# Nanobody candidates against an AraC-type domain from Microgenomates

A loop tryptophan, broad and aromatic, is the most distinctive residue of this site. It belongs to an AraC-type arabinose-binding/dimerisation domain-containing protein from the Microgenomates group, and it sits beside an arginine and a leucine, near strands that mix greasy and acidic side chains. The binder is a nanobody. Structures and binding outcomes alike are computed here; nothing is measured.

Target sequence: MNTGNIIEEIKKKYPGKTIILDPEEDPTEIICEIDPTADHAERSIALAVVGKSKSHVHKKSTEVYEAIKGQLIVYTNGKKFMLQEGEKMTIKPGEVHYAEGNEAWFLTYSEPGWRLDDHIVNFKAKP

Starting binder sequence: QVQLVESGGGLVQPGRSLRLSCAASGYTSSIKTRAWYRQAPGKQRELVASITSKDYTTYADSVKGRFTISRDNGKNTVYLQMNSLKPEDTAVYYCNVAMGGYWGQGTQVTVSS

Numbering is sequential along each chain. The tryptophan is the target's Trp114. In the starting model, Met99 in the binder's CDR3 packs against it and against Ile20, Ile31 and Glu33. CDR2 covers Lys17, Thr18, Leu21, Glu24 and Glu25, while CDR1 reaches Ile19, Ile20, Glu24 and Lys54. Framework residues Tyr37 and Trp103 rest on Ala38.

## 1. p.Ala98Pro

Our model suggests that p.Ala98Pro greatly enhances recognition of the target. In CDR3, Ala98 touches the target's Ile20; Pro98 touches Ile20 and Thr18. Neighbouring Met99 gains a backbone-to-backbone hydrogen bond with Leu116, although the binder's Leu47 loses Thr18. Proline's rigidity may help hold the loop in a binding shape. Pro98 is carried forward.

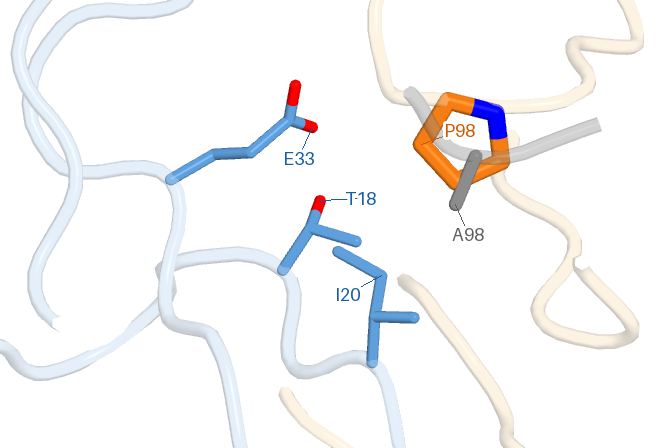
Close-up of p.Ala98Pro with target residues Thr18, Ile20 and Glu33; the old side chain is gray, the new one orange and the target blue. Throughout, dashed lines are the polar contacts of just the one model drawn; the discussion ignores those that don't recur across predictions.

## 2. p.Ser30Asp + p.Lys54Val

The p.Ser30Asp + p.Lys54Val variant, set against the best design so far, is predicted to be a stronger binder of the target. Ser30 in CDR1 has no steady contact beforehand; Asp30 forms a salt bridge with the target's Lys54. In CDR2, the binder's own Lys54 gives up a salt bridge with Glu25, and Val54 packs on Glu24 instead. The new charge pair at position 30 plausibly helps, but the two substitutions are not separated. Both are carried forward.

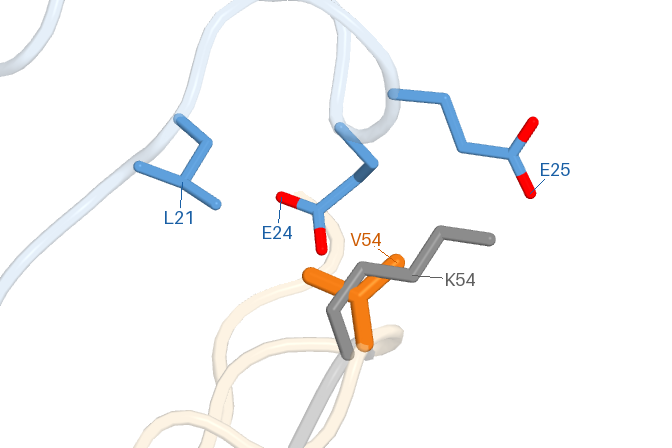
Close-up of p.Lys54Val with target residues Leu21, Glu24 and Glu25.

## 3. p.Ser53Asn + p.Thr57Asp

Bearing the p.Ser53Asn + p.Thr57Asp substitutions, the binder is predicted to bind the target less strongly. Both positions are in CDR2. Ser53 bonds to Glu24 through its backbone and its side chain; Asn53 keeps only the backbone bond and the packing. Residue 57 holds its backbone hydrogen bond to Lys11 throughout. The lost side-chain bond may contribute, but the pair shares the result. The best design so far stays as it is.

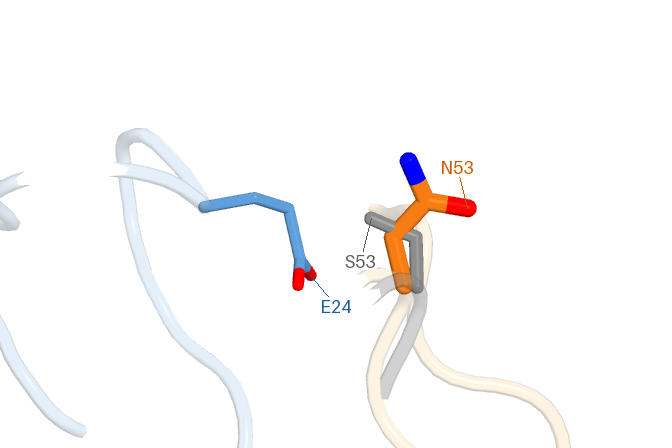
Close-up of p.Ser53Asn with target residue Glu24.

## 4. p.Thr57Ala + p.Thr58Ile + p.Tyr102Gly

Our model suggests that p.Thr57Ala + p.Thr58Ile + p.Tyr102Gly severely hinders recognition of the target. In CDR2, Ala57 loses the backbone bond to Lys11. Thr58 packs on Lys11, Gly16, Lys17 and Ile19 and its side chain bonds to the backbone of Lys17; Ile58 keeps only Gly16. In CDR3, Gly102 abandons Leu116. Isoleucine cannot replace threonine's hydrogen bond, a likely part of the loss, though the shares are unknown. None is kept.

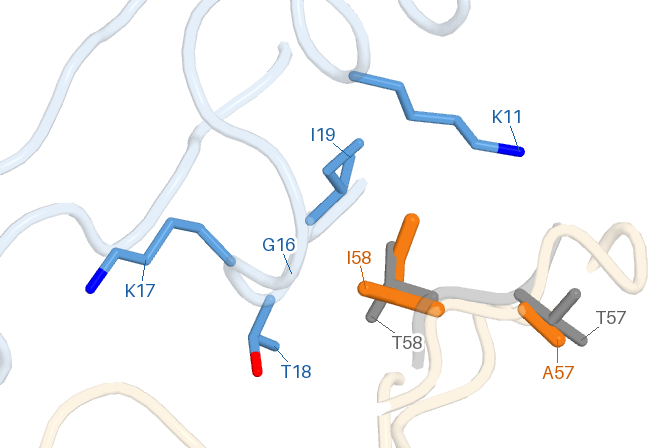
Close-up of p.Thr57Ala and p.Thr58Ile with target residues Lys11, Gly16, Lys17, Thr18 and Ile19.

## 5. p.Ile31Phe + p.Ser53Asn + p.Tyr59Phe

The p.Ile31Phe + p.Ser53Asn + p.Tyr59Phe variant, set against the best design so far, is predicted to be a roughly equivalent binder of the target. Ile31 in CDR1 packs on Ile20; the larger, aromatic Phe31 also meets Asp22, Trp114 and Leu116. Asn53 again gives up the side-chain bond to Glu24, and residue 59 only grazes Gly16 either way. Gains at 31 may offset the loss at 53. The best design so far is retained.

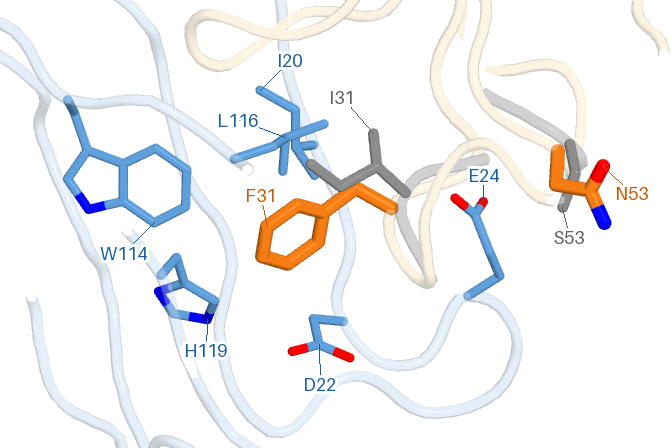
Close-up of p.Ile31Phe and p.Ser53Asn with target residues Ile20, Asp22, Glu24, Trp114, Leu116 and His119.

## 6. p.Ser50Gly + p.Tyr59Asn + p.Gly100Asp

Bearing the p.Ser50Gly + p.Tyr59Asn + p.Gly100Asp substitutions, the binder is predicted to bind the target far less strongly. Beforehand, Ser50 packs on Thr18, Tyr59 lies near Gly16, and Gly100 passes close to Glu33, Trp114, Arg115 and Leu116. The new complex is not modelled reliably, so its contacts cannot be read. A charged side chain may fit poorly where glycine sits so near the target, but the trio is not resolved. None is kept.

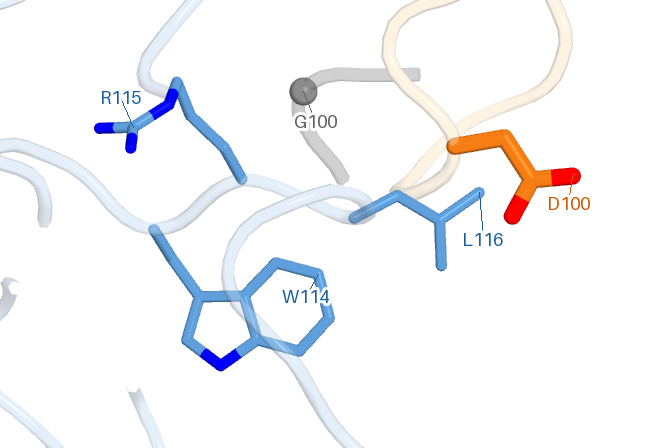
Close-up of p.Gly100Asp, laid onto the earlier design's pose, with target residues Trp114, Arg115 and Leu116.

## 7. p.Thr58Asp + p.Gly100Pro + p.Gly101Glu

Our model suggests that p.Thr58Asp + p.Gly100Pro + p.Gly101Glu severely hinders recognition of the target. Thr58 starts with its packing and its bond to Lys17's backbone, while Gly100 and Gly101 skirt the Trp114 to Leu116 stretch. No trustworthy placement emerges for the variant. Acid at 58, near Lys11 and Lys17, might have been expected to help, so charge there does not explain the result. The best design so far stands.

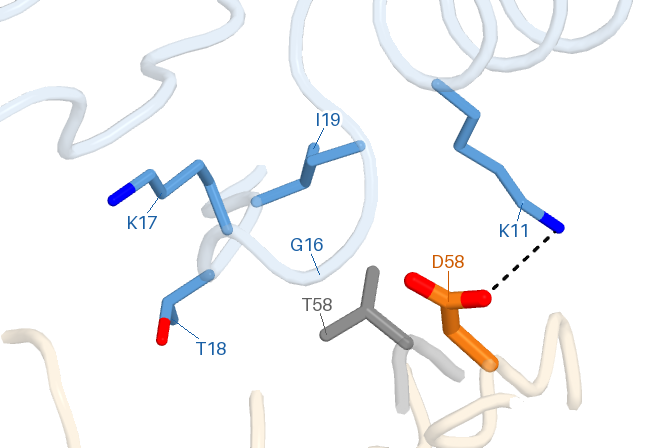
Close-up of p.Thr58Asp with target residues Lys11, Gly16, Lys17, Thr18 and Ile19.

## 8. p.Gly101Lys

The p.Gly101Lys variant, set against the best design so far, is predicted to be a far weaker binder of the target. Gly101 in CDR3 only brushes Leu116, and the model does not place the lysine version dependably. This substitution is alone, so the result belongs to it. A long, charged side chain probably suits neither the tight space nor the greasy leucine. Gly101 stays.

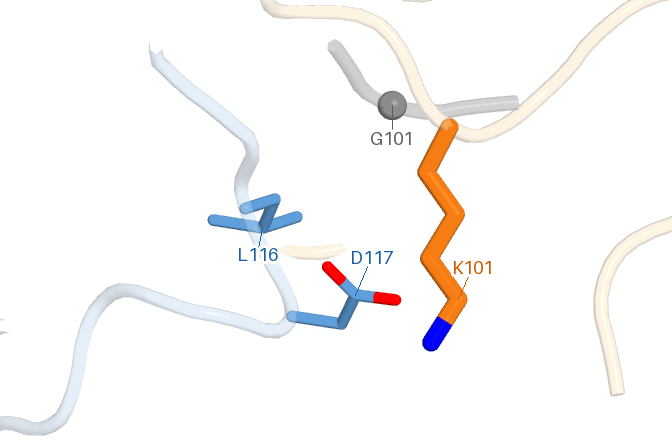
Close-up of p.Gly101Lys with target residues Leu116 and Asp117.

## 9. p.Ser50Gln + p.Thr58Ala

Bearing the p.Ser50Gln + p.Thr58Ala substitutions, the binder is predicted to bind the target far less strongly. Ser50 packs on Thr18, and Thr58 packs around Lys17 while bonding to its backbone. The variant's own interface remains uncertain. Alanine has no hydroxyl with which to keep that bond, a plausible contributor, but Gln50 is changed too. Neither is kept.

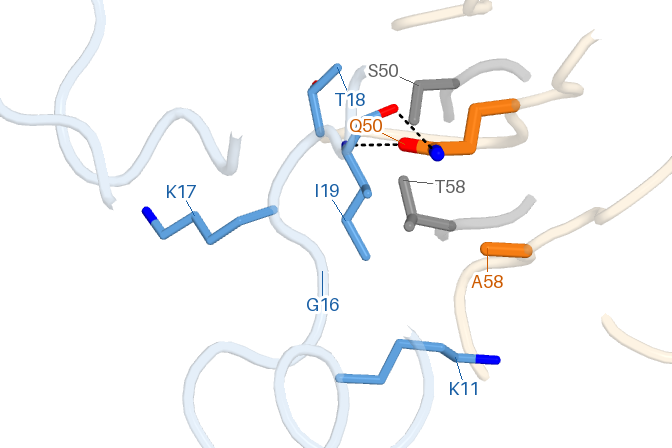
Close-up of p.Ser50Gln and p.Thr58Ala with target residues Lys11, Gly16, Lys17, Thr18 and Ile19.

## 10. p.Ser53Asn

Our model suggests that p.Ser53Asn, on its own, severely hinders recognition of the target. Ser53 uses both backbone and side chain to bond to Glu24. This time the asparagine version has no dependable pose, although the same residue is placed clearly in candidates 3 and 5. The contacts do not explain why it fares worse alone than in company. Ser53 stays.

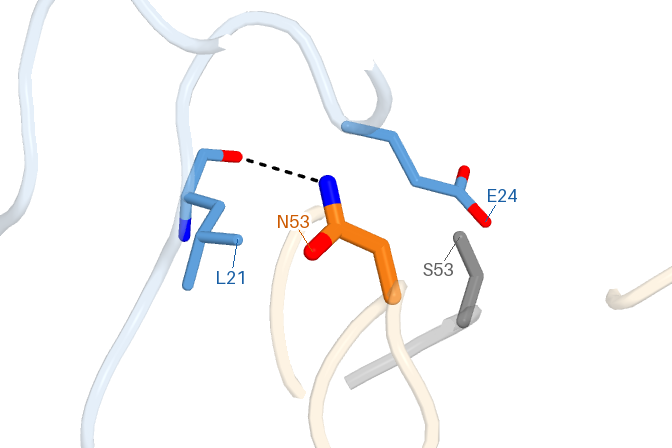
Close-up of p.Ser53Asn with target residues Leu21 and Glu24.

## 11. p.Thr57Asp

The p.Thr57Asp variant, set against the best design so far, is predicted to be a far weaker binder of the target. The backbone bond from residue 57 to Lys11 survives. Around it, Ser53 loses its backbone bond to Glu24, Val54 shifts from Glu24 to Leu21, Tyr56 leaves Thr3, and Thr52 gains Ile19. An acid near a lysine looks favourable on charge alone, so the size of the drop is unexplained. Thr57 stays.

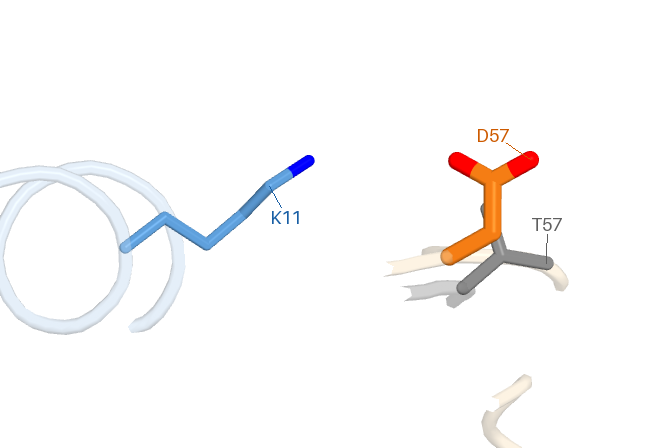
Close-up of p.Thr57Asp with target residue Lys11.

## 12. p.Ile31Phe + p.Ser53Asn + p.Asp55Gly

Bearing the p.Ile31Phe + p.Ser53Asn + p.Asp55Gly substitutions, the binder is predicted to bind the target more strongly. Phe31 packs on Ile20, Asp22, Leu116 and His119, where Ile31 has only Ile20. Asn53 keeps its backbone bond to Glu24, and Val54 adds another. Tyr27 gains Leu116, while Pro98 loses Ile20. Residue 55 has no steady contact before or after. The broader aromatic surface may help, but the gain belongs to the set. All three are carried forward.

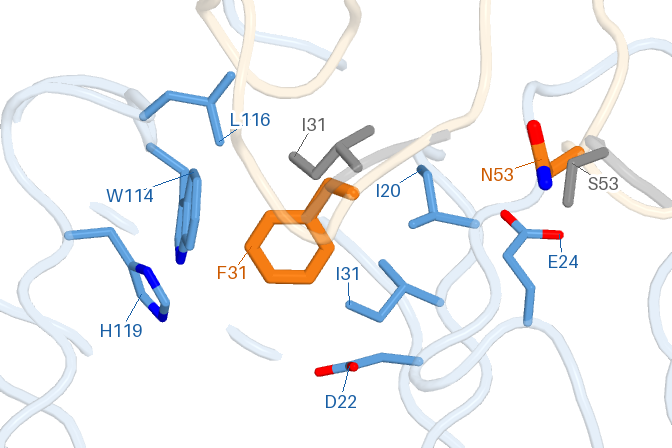
Close-up of p.Ile31Phe and p.Ser53Asn with target residues Ile20, Asp22, Glu24, Ile31, Trp114, Leu116 and His119.

## 13. p.Tyr59Ser + p.Met99Glu

Our model suggests that p.Tyr59Ser + p.Met99Glu severely hinders recognition of the target. Met99 packs on Ile20, Ile31, Glu33 and Trp114, and its backbone bonds to Glu33 and Leu116; Tyr59 just reaches Gly16. The altered complex is too uncertain to interpret. Glutamate would bring negative charge to a greasy patch beside the target's Glu33, a likely penalty, though Ser59 comes with it. Neither is kept.

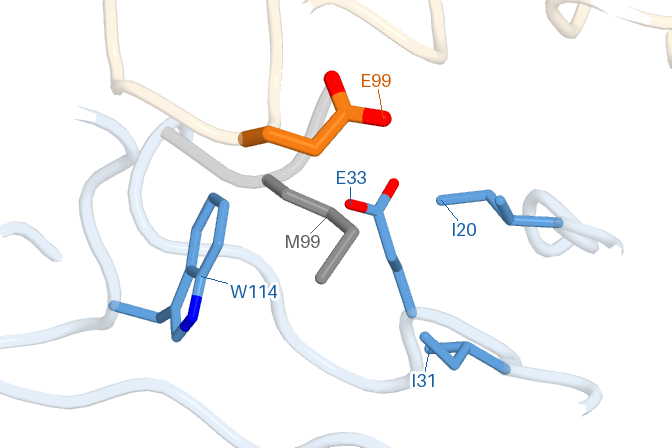
Close-up of p.Met99Glu with target residues Ile20, Ile31, Glu33 and Trp114.

## 14. p.Thr33Phe + p.Pro98Tyr

The p.Thr33Phe + p.Pro98Tyr variant, set against the best design so far, is predicted to be a far weaker binder of the target. In CDR1, Thr33 packs on Ile20 and its side chain bonds to the backbone of Ile19; in CDR3, Pro98 packs on Thr18. No firm pose replaces these. Phenylalanine cannot make threonine's hydrogen bond, which may matter, but the effects are not separated. Both positions revert.

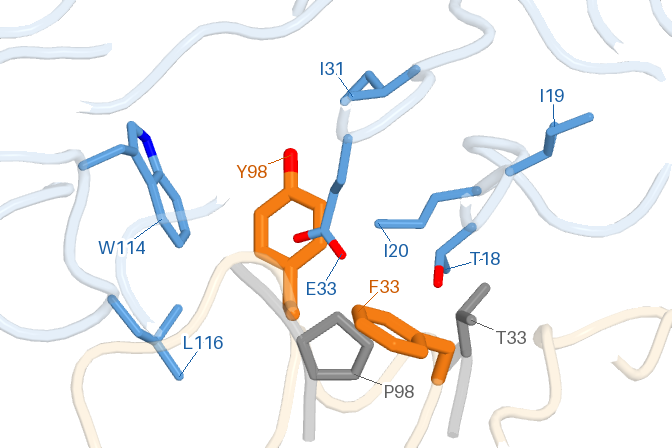
Close-up of p.Thr33Phe and p.Pro98Tyr with target residues Thr18, Ile19, Ile20, Ile31, Glu33, Trp114 and Leu116.

## 15. p.Thr33Leu + p.Thr58Tyr

Bearing the p.Thr33Leu + p.Thr58Tyr substitutions, the binder is predicted to bind the target far less strongly. The two threonines bond through their side chains to the backbones of Ile19 and Lys17 respectively. The model offers no settled arrangement after the change. Leucine, like phenylalanine, lacks the hydroxyl needed at 33, a reasonable partial explanation. Both threonines stay.

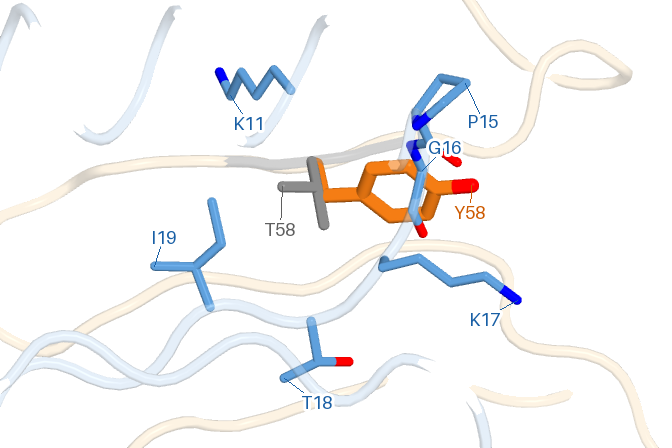
Close-up of p.Thr58Tyr, laid onto the earlier design's pose, with target residues Lys11, Pro15, Gly16, Lys17, Thr18 and Ile19.

## 16. p.Thr52Arg + p.Asn53Val + p.Tyr102Pro

Our model suggests that p.Thr52Arg + p.Asn53Val + p.Tyr102Pro severely hinders recognition of the target. Thr52 packs on Leu21, Asn53 packs on Glu24 and bonds to it through its backbone, and Tyr102 lies loosely by Leu116. The variant's contacts cannot be trusted. A long, charged arginine is a doubtful neighbour for Leu21, but the blame cannot be divided. None is kept.

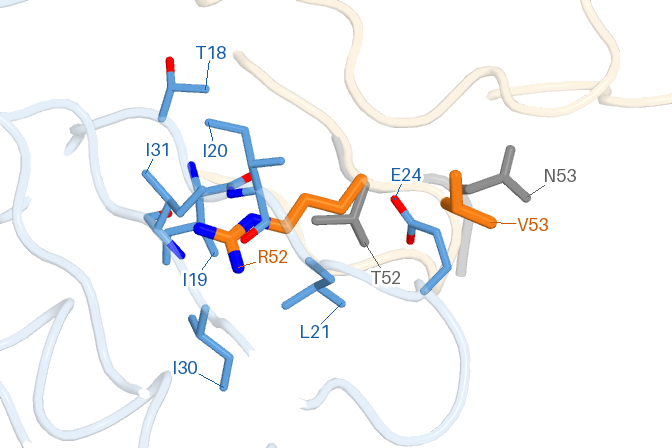
Close-up of p.Thr52Arg and p.Asn53Val, laid onto the earlier design's pose, with target residues Thr18, Ile19, Ile20, Leu21, Glu24, Ile30 and Ile31.

## 17. p.Lys32Glu + p.Thr52His

The p.Lys32Glu + p.Thr52His variant, set against the best design so far, is predicted to be a far weaker binder of the target. Lys32 in CDR1 packs on Glu24, and Thr52 on Leu21. The new pose is unreliable. Glu32 would set negative charge against negative charge at Glu24, a likely cost, with the contribution of His52 unknown. Neither is kept.

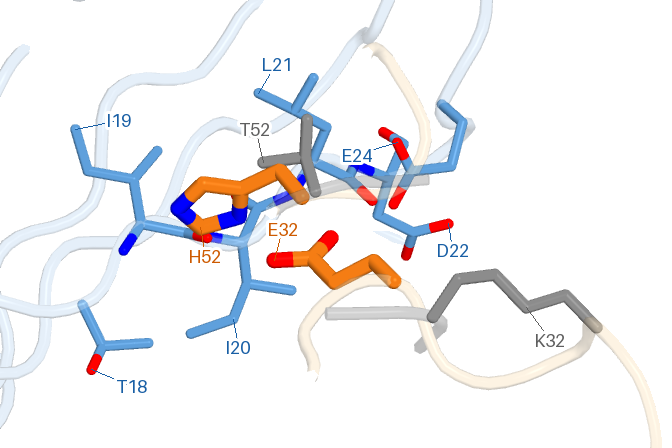
Close-up of p.Lys32Glu and p.Thr52His, laid onto the earlier design's pose, with target residues Thr18, Ile19, Ile20, Leu21, Asp22 and Glu24.

## 18. p.Phe31Ile + p.Val54Leu

Bearing the p.Phe31Ile + p.Val54Leu substitutions, the binder is predicted to bind the target far less strongly. Ile31 retains Ile20 but loses Asp22, Leu116 and His119, and Tyr27 leaves Leu116. Leu54 trades its contacts with Glu24, including the backbone bond, for packing on Leu21 and Glu25. The smaller, non-aromatic residue at 31 probably covers less of the target, though Leu54 shares the result. Neither is kept.

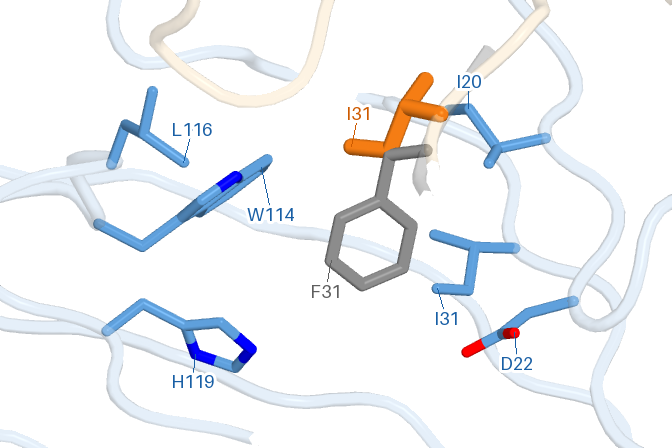
Close-up of p.Phe31Ile with target residues Ile20, Asp22, Ile31, Trp114, Leu116 and His119.

## The overall best design

The best design overall is candidate 12. Relative to the start it carries p.Ser30Asp + p.Ile31Phe + p.Ser53Asn + p.Lys54Val + p.Asp55Gly + p.Ala98Pro, and it is predicted to bind far more strongly.

Final binder sequence: QVQLVESGGGLVQPGRSLRLSCAASGYTSDFKTRAWYRQAPGKQRELVASITNVGYTTYADSVKGRFTISRDNGKNTVYLQMNSLKPEDTAVYYCNVPMGGYWGQGTQVTVSS

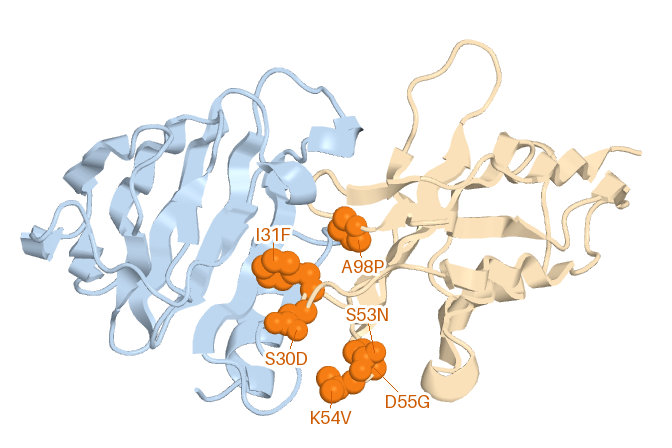
The whole final complex, with the target pale blue, the binder pale orange and the side chains that differ from the start shown as orange spheres.

## What this target wants from a binder

The predictions favor a compact, mostly uncharged CDR3. Proline at 98 has the clearest support, since it is tested alone. Met99 should stay greasy, facing Ile20, Ile31 and Trp114. Glycine at 101 is also well supported: lysine alone fails, and glutamate fails in company. Gly100 is best left small, though its replacements are only tried in groups.

In CDR1, an aromatic residue at 31 looks useful across Ile20, Asp22, Leu116 and His119, always with other changes alongside. Aspartate at 30 can pair with the target's Lys54, and a positive residue at 32 suits Glu24. Thr33 seems to need its hydroxyl for the backbone of Ile19.

In CDR2, small Ser50 and Thr52 fit Thr18 and Leu21, and every replacement tried belongs to a losing combination. Thr58 tolerates none of isoleucine, aspartate, alanine or tyrosine in the combinations tested. Thr57 should not become aspartate. Valine at 54 is preferred to leucine, with the same caution about shared changes. Position 53 depends on its surroundings: asparagine fails alone, yet belongs to the best design.

What to avoid, then, is charge or bulk beside Leu21 and Leu116, negative charge facing Glu24 or Glu33, and the loss of threonine side chains that bond to the target's backbone.